# Editing a minibinder against a bacterial group II intron maturase domain

The target was a bacterial group II intron maturase-specific domain-containing protein, possibly just one domain of it, and the binder was a 64-residue minibinder.

Target sequence: MSDYSPAISRKVARKLRQTIKREWNLKSHTHLSLNDLARRINPVVTGWINYYGRFCRSELHSVLNYVNMALVKWAMRKYKRLRRRKTRADKWLKGVARRSPQLFSHWQYQSWMIRAV

Starting binder: MSEEEEEEEEESEESEEEEKQFLKAFLKAFRKLGKLIRNGASPREIEEKAHEYFEELDRKYLGR

In silico complex, binder last:
């Protein structure tokens, strides 16, 4: 009832994914710790979820997954043992989410990130 | 077509235009915040701007 049309929801989600992919450029900030990234990302993602979740719920997780993908690419650039090892970097990030499920606020909406198996 | 049907159609078109304006403003805010992230802005600045931009959207489009 208060949701926008599916076509509008998909268009907005695509723009958000493009922004995360093209504008955030997290991989250029390897001087920052993961906690430093969280402090910068959390306000933006929280605000987005509060407003976007009202009108684009079906697309919510696809946008949040792009945040995770950006974090994985950042980790692959920052840590030599993860360089060019995407699967290992994915596992590394899931391990962080299991140990610190509150580190990135959006992980509360992604139980598969914090679940042991 | 009755006057009531024309008024309802015009209200629907105005509502769609307001929705389009809100989405444009929201996407612009998200892009501005993305640029702050890209440029290495401090967490304090990003938090302040996020609060500012999303409150303005709330006020302008949600009637607060």
């Amino acid at each position: 009832m208060s949701d926008y049309s599916p076509a509008i929801s998909r268009k907005v989600a695509r723009k958000l994914r493009q922004t995360i992919k093209r504008e955030w450029n997290l991989k250029s900030h390897t001087h920052l710790s993961l906690n430093d990234l969280a402090r910068r990302i959390n306000p933006v993602v929280t605000g987005w979820i509060n407003y976007y979740g009202r009108f684009c719920r079906s697309e919510l997780h696809s946008v949040l997954n792009y945040v995770n993908m950006a974090l994985v690419k950042w980790a692959m650039r920052k840590y030599k043992r993860l360089r060019r090892r995407k699967t290992r970097a994915d596992k590394w990030l899931k391990g962080v989410a299991r140990r610190s499920p509150q580190l990135f606020s959006h992980w509360q909406y992604q139980s598969w990130m914090i679940r042991a198996v | 077509m009755s006057e009531e049907e024309e008024e309802e159609e015009e209200e629907s078109e105005e509502s769609e235009e307001e929705e389009k304006q809100f989405l444009k403003a929201f996407l612009k805010a998200f892009r501005k915040l993305g640029k702050l992230i890209r440029n290495g802005a401090s967490p304090r600045e990003i938090e302040e701007k996020a609060h500012e931009y999303f409150e303005e959207l709330d006020r302008k489009y949600l009637g607060r």

The site was mostly helical. On the target, Ile8, Val12 and Leu16 lay alongside the aromatic Trp48, Tyr51, Tyr52 and Phe55, and the surface continued past Pro43, Val44 and Trp24 to the polar Glu23, His29, Arg39 and Arg40. The binder met it with two helices joined by a loop.

All structures and binding outcomes here were computed, not measured. Each mutant was built on the working design, the best one so far, and compared with it.

## 1. p.Leu23Ala

Next to the starting design, the p.Leu23Ala mutant was predicted to bind better. Leu23, in the binder's first helix, had rested against target Tyr4, Val12 and Phe55. Alanine only grazed Ile8, Val12 and Phe55, while binder Glu19 gained contact with target Ile8. A smaller side chain may have let the helix settle more comfortably. This mutant became the working design.

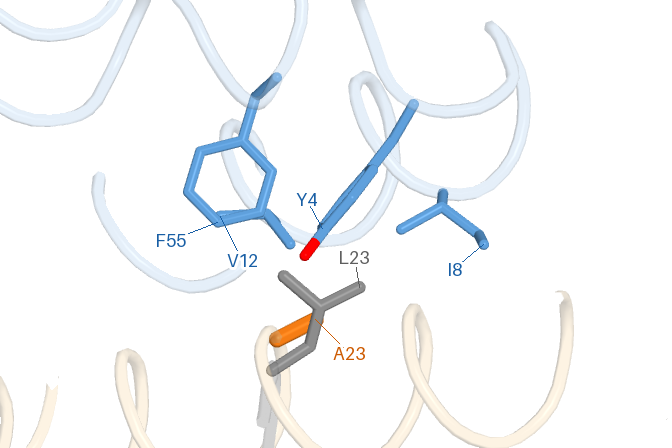
The p.Leu23Ala edit beside target Tyr4, Ile8, Val12 and Phe55, with the old side chain gray, the new one orange and target residues blue. Throughout, dashed lines are the polar contacts of just the one model drawn; some don't hold up in repeat predictions, and the text doesn't count them.

## 2. p.Gly34Val

The p.Gly34Val edit was expected to weaken the complex greatly. Binder Gly34, in the first helix, had just brushed target Glu23 and Trp24. Valine pressed against both and against Thr19, and binder Phe26 reached target Val12. The added contact did not help, perhaps because a branched side chain crowded a spot where the helix passed close to the target. Glycine stayed.

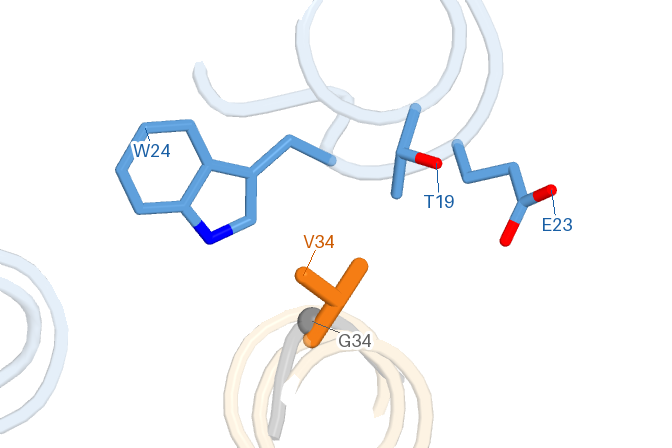
The p.Gly34Val edit with target Thr19, Glu23 and Trp24.

## 3. p.Glu19Thr, p.Arg38Lys, p.Pro43Gln, p.Asp58Thr

With p.Glu19Thr, p.Arg38Lys, p.Pro43Gln and p.Asp58Thr installed, the design was modelled as an inferior binder. Binder Arg38, at the end of the first helix, had hydrogen-bonded to the target's Arg22 backbone, touched Glu23 and Asn25, and made a backbone hydrogen bond to His29. Lysine kept only Glu23.

Binder Thr19 lost target Tyr4 and binder Gln43 lost target Arg40, while Thr58 preserved the hydrogen bond to target Tyr51. Any of the losses could have contributed, and the set was dropped.

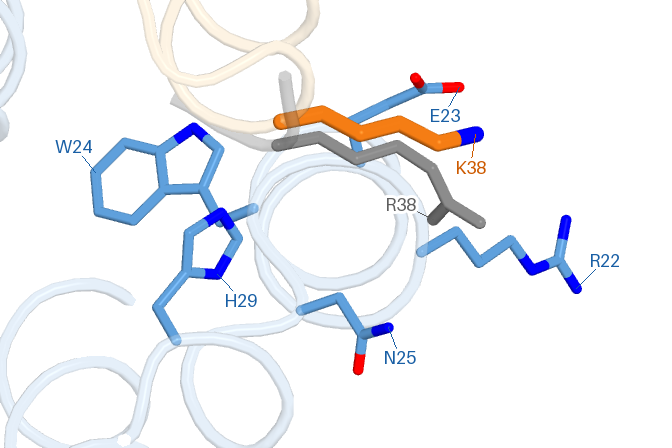
The p.Arg38Lys edit with target Arg22, Glu23, Asn25 and His29.

## 4. p.Ile37Arg

The p.Ile37Arg mutant was classed as sharply reducing predicted affinity. Binder Ile37, late in the first helix, had nestled against target Trp24 and Val44 and made a backbone hydrogen bond to His29. With arginine, no reliable bound structure emerged. A long, charged side chain probably suited this nonpolar patch poorly, so isoleucine remained.

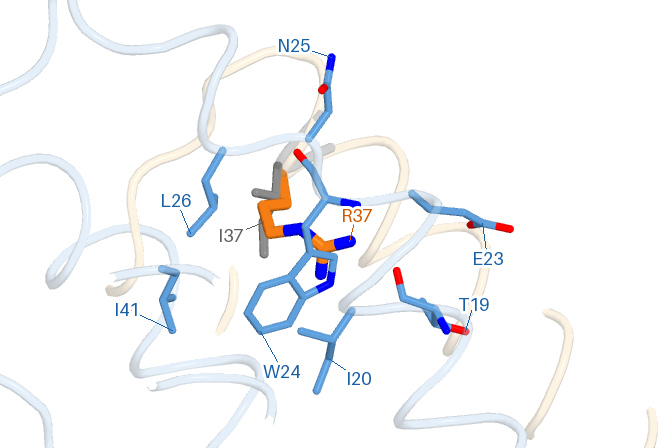
The p.Ile37Arg mutant laid onto the earlier design's pose, near target Ile20, Trp24, Leu26 and Ile41.

## 5. p.Phe30Arg, p.Arg31Lys, p.Ile37Val, p.Phe54Ser

Compared with the working design, the mutant carrying p.Phe30Arg, p.Arg31Lys, p.Ile37Val and p.Phe54Ser was predicted to bind far worse. It could not be placed on the target with confidence.

Binder Phe30 had lain among target Leu16, Thr19, Ile20, Trp24 and Val44, a largely nonpolar setting for a new charge. Serine removed the ring that binder Phe54 had laid on target Gly47 and Tyr51, valine shortened position 37, and binder Arg31 had been only marginally involved. No single edit could be blamed, and none was kept.

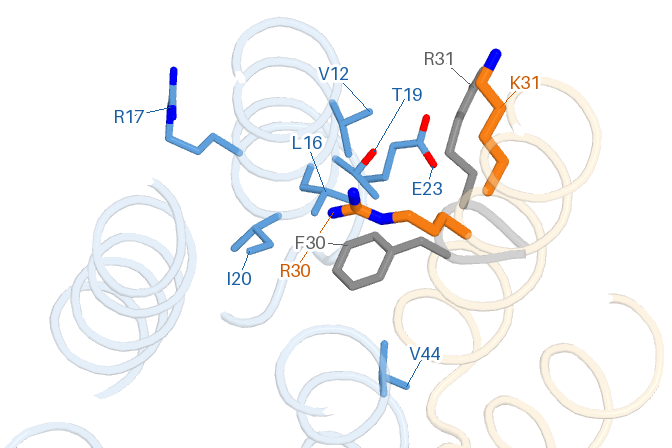
The p.Phe30Arg and p.Arg31Lys edits, laid onto the earlier design's pose, near target Leu16, Thr19, Ile20, Glu23 and Val44.

## 6. p.Phe30Tyr

The p.Phe30Tyr edit was expected to weaken the complex. Midway along the binder's first helix, tyrosine kept target Leu16 and Val44 and gained Trp48, but lost Thr19, Ile20 and Trp24. Its only addition to phenylalanine is a hydroxyl, so the longer, polar-tipped ring may have fitted the space less well. The working design was unchanged.

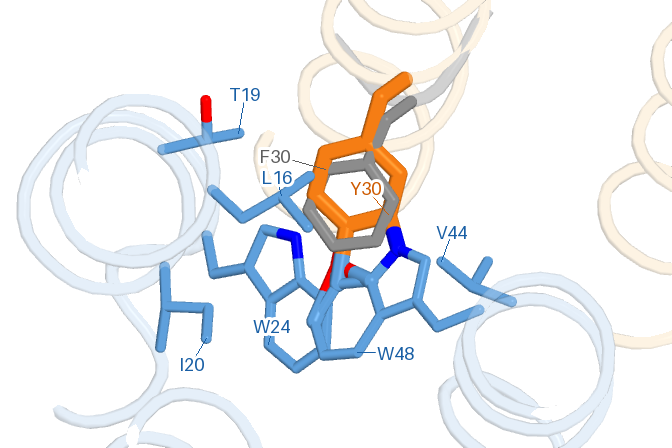
The p.Phe30Tyr edit among target Leu16, Thr19, Ile20, Trp24, Val44 and Trp48.

## 7. p.Phe30Gln, p.Arg31Tyr, p.Ile37Phe, p.Arg38Met

Once p.Phe30Gln, p.Arg31Tyr, p.Ile37Phe and p.Arg38Met were in place, the model pointed to a much poorer binder. Binder Gln30 touched target Leu16 and hydrogen-bonded to Trp48, and binder Tyr31 met target Glu23. The larger Phe37 spread across target Trp24, Leu26, His29, Arg40 and Ile41 but left Val44, while binder Met38 kept only Glu23.

The hydrogen bonds from binder positions 37 and 38 disappeared. Rearrangement at this end of the helix may have outweighed the new contacts, and the set was discarded.

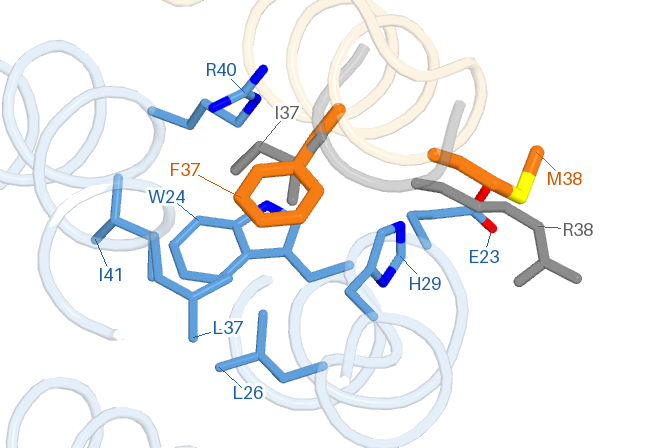
The p.Ile37Phe and p.Arg38Met edits with target Glu23, Trp24, Leu26, His29, Arg40 and Ile41.

## 8. p.Glu19Asp, p.Phe26Tyr, p.Leu27Ile, p.Glu47Ala

The combination of p.Glu19Asp, p.Phe26Tyr, p.Leu27Ile and p.Glu47Ala fell in the strongly affinity-reducing class of predictions. Its binding mode was uncertain.

Binder Phe26 had sat against target Leu16, Gly47, Trp48, Tyr51 and Phe55, with binder Leu27 on target Val12, Lys15 and Leu16. An added hydroxyl and a shifted branch could have disturbed that fit. However, the shortened binder residues 19 and 47 had also touched the target, so the cause stayed unresolved. None was adopted.

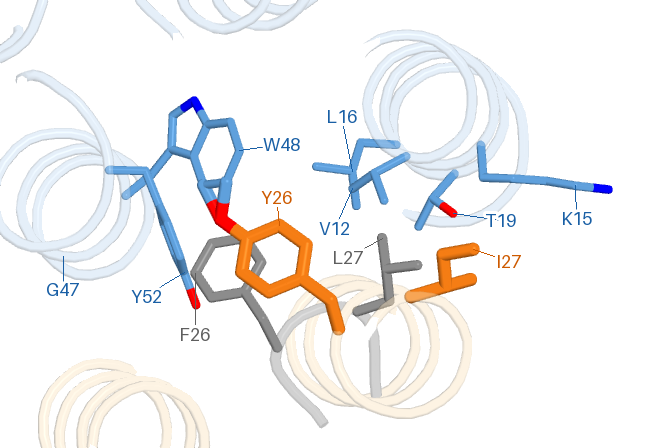
The p.Phe26Tyr and p.Leu27Ile edits near target Val12, Lys15, Leu16, Trp48 and Tyr52.

## 9. p.Asp58Tyr

Set beside the working design, the p.Asp58Tyr mutant was predicted to bind about equally well. Asp58, in the binder's second helix, had both touched and hydrogen-bonded to target Tyr51. Tyrosine kept the contact without the bond, and binder Phe26 lost its own contact with Tyr51. The hydrogen bond therefore seemed dispensable, though with no gain the edit was left out.

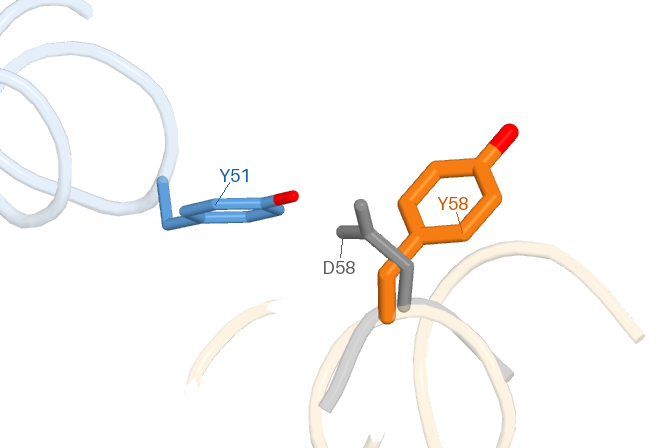
The p.Asp58Tyr edit beside target Tyr51.

## 10. p.Glu19Leu, p.Lys20Glu, p.Phe30Ser, p.Asp58Arg

Together, p.Glu19Leu, p.Lys20Glu, p.Phe30Ser and p.Asp58Arg were expected to strengthen the complex. Binder Glu19 had touched target Tyr4 and Ile8, whereas leucine met Ser5, Ile8, Arg54 and Phe55, a plausible match for a nonpolar side chain. Binder Ser30 gave up phenylalanine's broad packing but touched and hydrogen-bonded to target Trp48. Binder Arg58 lay against target Tyr51 without the hydrogen bond, and position 20 still only skimmed target Ile8.

Elsewhere, binder Ala23, Phe26 and Phe54 gained packing with target Phe55, Val12 and Trp48, respectively. The helices may have seated better with less bulk at position 30, but no mutant isolated any of these edits. All four entered the working design.

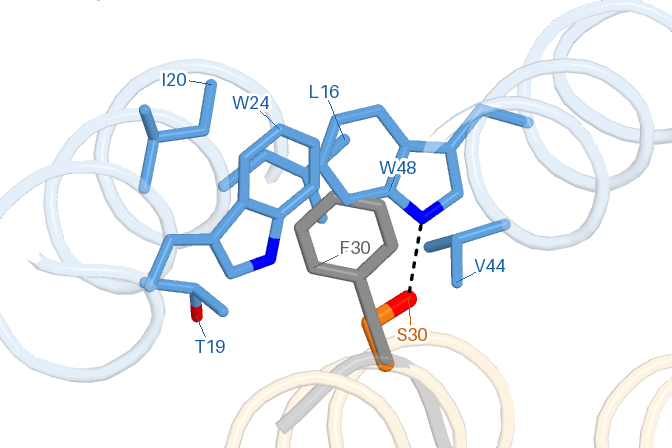
The p.Phe30Ser edit among target Leu16, Thr19, Ile20, Trp24, Val44 and Trp48.

## 11. p.Glu55Met

With p.Glu55Met installed, the design was modelled as a roughly equivalent binder. Position 55, in the binder's second helix, made only glancing contact with target Tyr51 before and after. Methionine apparently found little to bury itself against, and glutamate was retained.

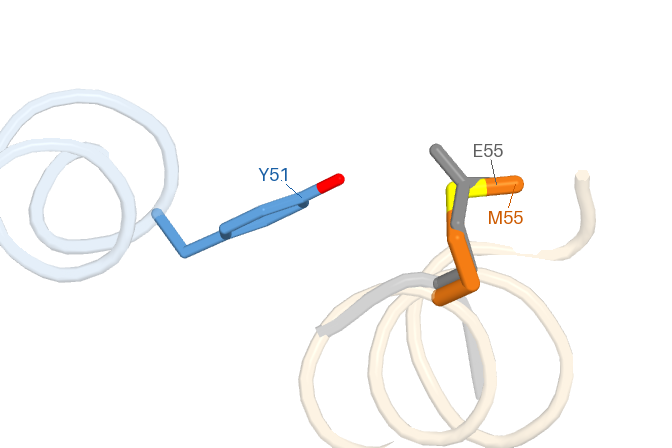
The p.Glu55Met edit near target Tyr51.

## 12. p.Glu20Ile, p.Ala23Tyr, p.Arg31Leu, p.Ile46Phe

For p.Glu20Ile, p.Ala23Tyr, p.Arg31Leu and p.Ile46Phe, the computed verdict was a large loss of affinity. No dependable complex was obtained. Binder Ala23 had fitted against target Phe55, and crowding by tyrosine would agree with the earlier gain from shrinking this residue. Yet phenylalanine also enlarged binder Ile46, which had contacted target Arg40 and Pro43. Binder positions 20 and 31 had been peripheral. The whole set was left behind.

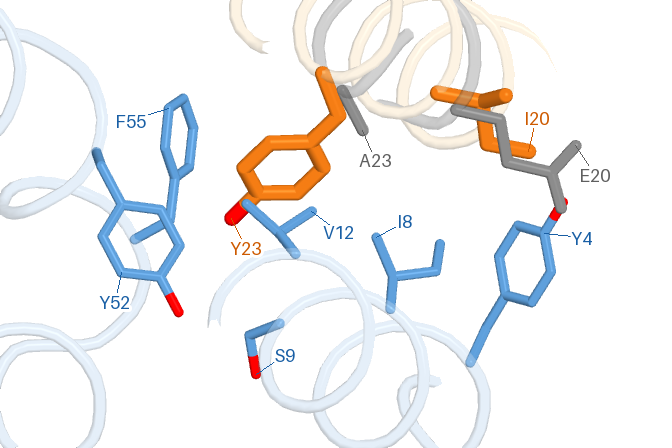
The p.Ala23Tyr and p.Glu20Ile edits near target Tyr4, Ile8, Val12, Tyr52 and Phe55.

## 13. p.Glu6Ala

Relative to the working design, the p.Glu6Ala mutant was predicted to bind about as well. Position 6 lay in a loop near the binder's N-terminus, and neither residue made lasting contact with the target, which probably explained the indifference. Glutamate stayed.

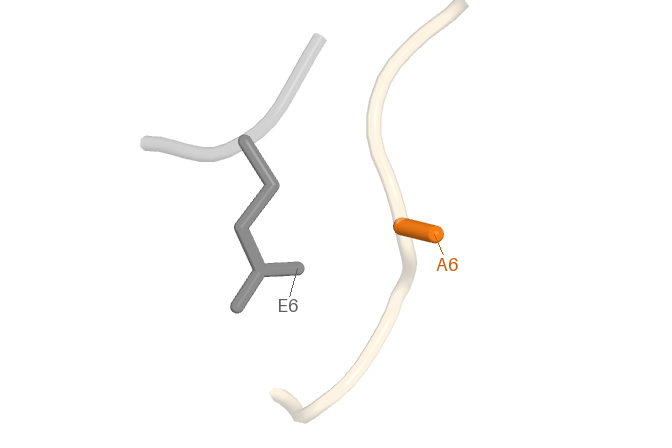
The p.Glu6Ala edit, with the old binder laid onto the new pose and no target residue close enough to draw.

## 14. p.Lys28Glu

The p.Lys28Glu edit was expected to leave the complex about as strong as before. Neither side chain at this first-helix position engaged the target steadily. Binder Arg31 gained contact with target Glu23, and binder Arg38 gained Asn25 and a hydrogen bond to the Arg22 backbone, but these brought no clear benefit. The charge reversal was not carried forward.

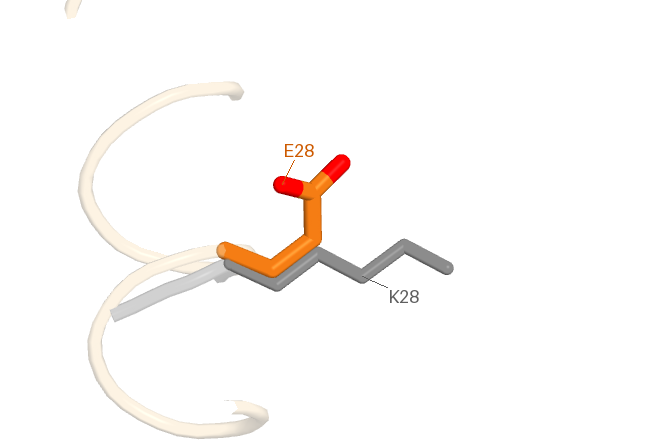
The p.Lys28Glu edit, with no target residue near enough to be shown.

## 15. p.Arg31Thr, p.Leu33Val, p.Ile37Arg, p.Glu55Lys

Carrying p.Arg31Thr, p.Leu33Val, p.Ile37Arg and p.Glu55Lys, the design was predicted to be a far inferior binder. Its position on the target was left unresolved. Arginine again replaced binder Ile37 beside target Trp24, making it the leading suspect, since it had done similar harm alone. Valine also shortened binder Leu33, which had rested on target Val44, while binder positions 31 and 55 had scarcely reached the target. None was retained.

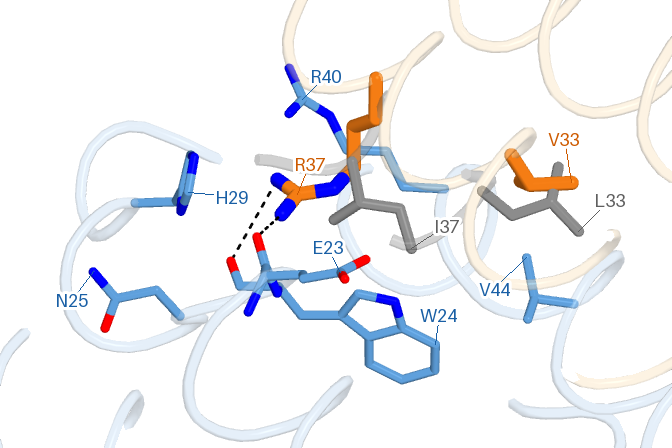
The p.Ile37Arg and p.Leu33Val edits near target Trp24, His29, Arg40 and Val44.

## 16. p.Leu19Arg, p.Phe26Leu, p.Lys35Arg, p.Leu62Met

The mutant with p.Leu19Arg, p.Phe26Leu, p.Lys35Arg and p.Leu62Met was classed as roughly neutral for predicted affinity. Binder Phe26 had contacted target Val12, Leu16, Trp48, Tyr51, Tyr52 and Phe55, and leucine kept only Tyr52. Binder Arg19 traded leucine's partners for target Tyr4, and binder Arg35 loosened the contact with target Glu23. Binder Phe22 and Ala23 lost target Arg54 and Phe55, respectively.

Binder Met62 added target Phe55 to Tyr51 and Arg54, but the contacts did not explain why so much loss was tolerated. The working design stood.

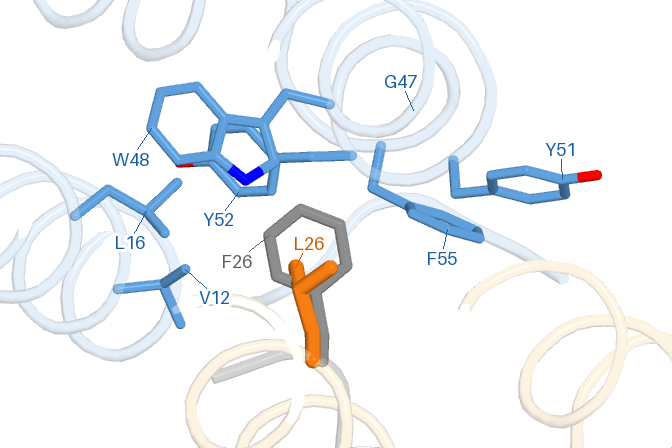
The p.Phe26Leu edit among target Val12, Leu16, Trp48, Tyr51, Tyr52 and Phe55.

## 17. p.Ser30Gly, p.Ala41His, p.Ala50Leu, p.Arg58Pro

Against the working design, the mutant combining p.Ser30Gly, p.Ala41His, p.Ala50Leu and p.Arg58Pro was predicted to bind far worse. No trustworthy arrangement was found. Glycine removed the hydroxyl of binder Ser30, which had hydrogen-bonded to target Trp48. Leucine added bulk where binder Ala50 met target Pro43, and histidine replaced the loop alanine whose backbone bonded to target Arg40. Proline, in place of binder Arg58 beside target Tyr51, could have disrupted the second helix. These effects could not be separated, and the set was dropped.

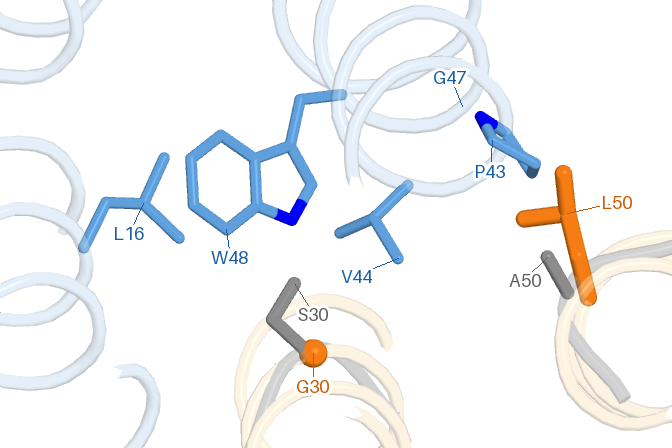
The p.Ser30Gly and p.Ala50Leu edits near target Leu16, Pro43, Val44, Gly47 and Trp48.

## What this target wants from a binder

The best design was mutant 10, which combined p.Leu23Ala with p.Glu19Leu, p.Lys20Glu, p.Phe30Ser and p.Asp58Arg. It was predicted to bind far better than the starting design, with a confidently modelled interface.

Final binder: MSEEEEEEEEESEESEEELEQFAKAFLKASRKLGKLIRNGASPREIEEKAHEYFEELRRKYLGR

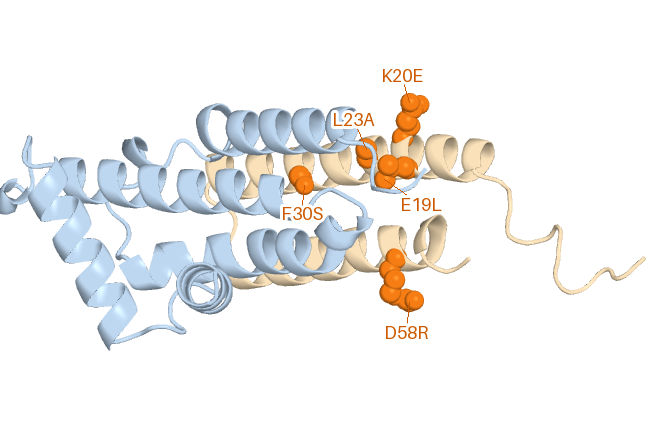
The whole final complex, with the target pale blue, the binder pale orange and side chains that differ from the start as orange spheres.

The predictions favored a largely nonpolar first helix with small residues at particular spots. Binder Leu19, Phe22, Phe26 and Leu27 covered the target surface spanning Ile8, Val12, Leu16 and Phe55, although positions 19 and 26 tolerated arginine and leucine in one combination. Single edits favored alanine over leucine at binder position 23, glycine over valine at 34, and isoleucine over arginine at 37, beside target Trp24. At binder position 30, serine bonded to target Trp48 belonged to the best combination, while tyrosine fared worse than phenylalanine.

The rest of the modelled interface included binder Leu33 on target Val44 and backbone hydrogen bonds from binder residues 37, 38 and 41 to target His29 and Arg40. In the second helix, binder Pro43, Ile46, Glu47 and Ala50 lay along target Arg39, Arg40 and Pro43, while binder Phe54, Arg58 and Leu62 gathered around target Tyr51. Position 58 appeared permissive, and the edits at binder positions 6, 28 and 55 offered little.

The predictions argued most clearly against bulk at binder positions 23 and 34, a hydroxyl on the ring at 30, and arginine at 37. They also disfavored adding contact for its own sake, since larger side chains sometimes touched more of the target in designs expected to bind worse.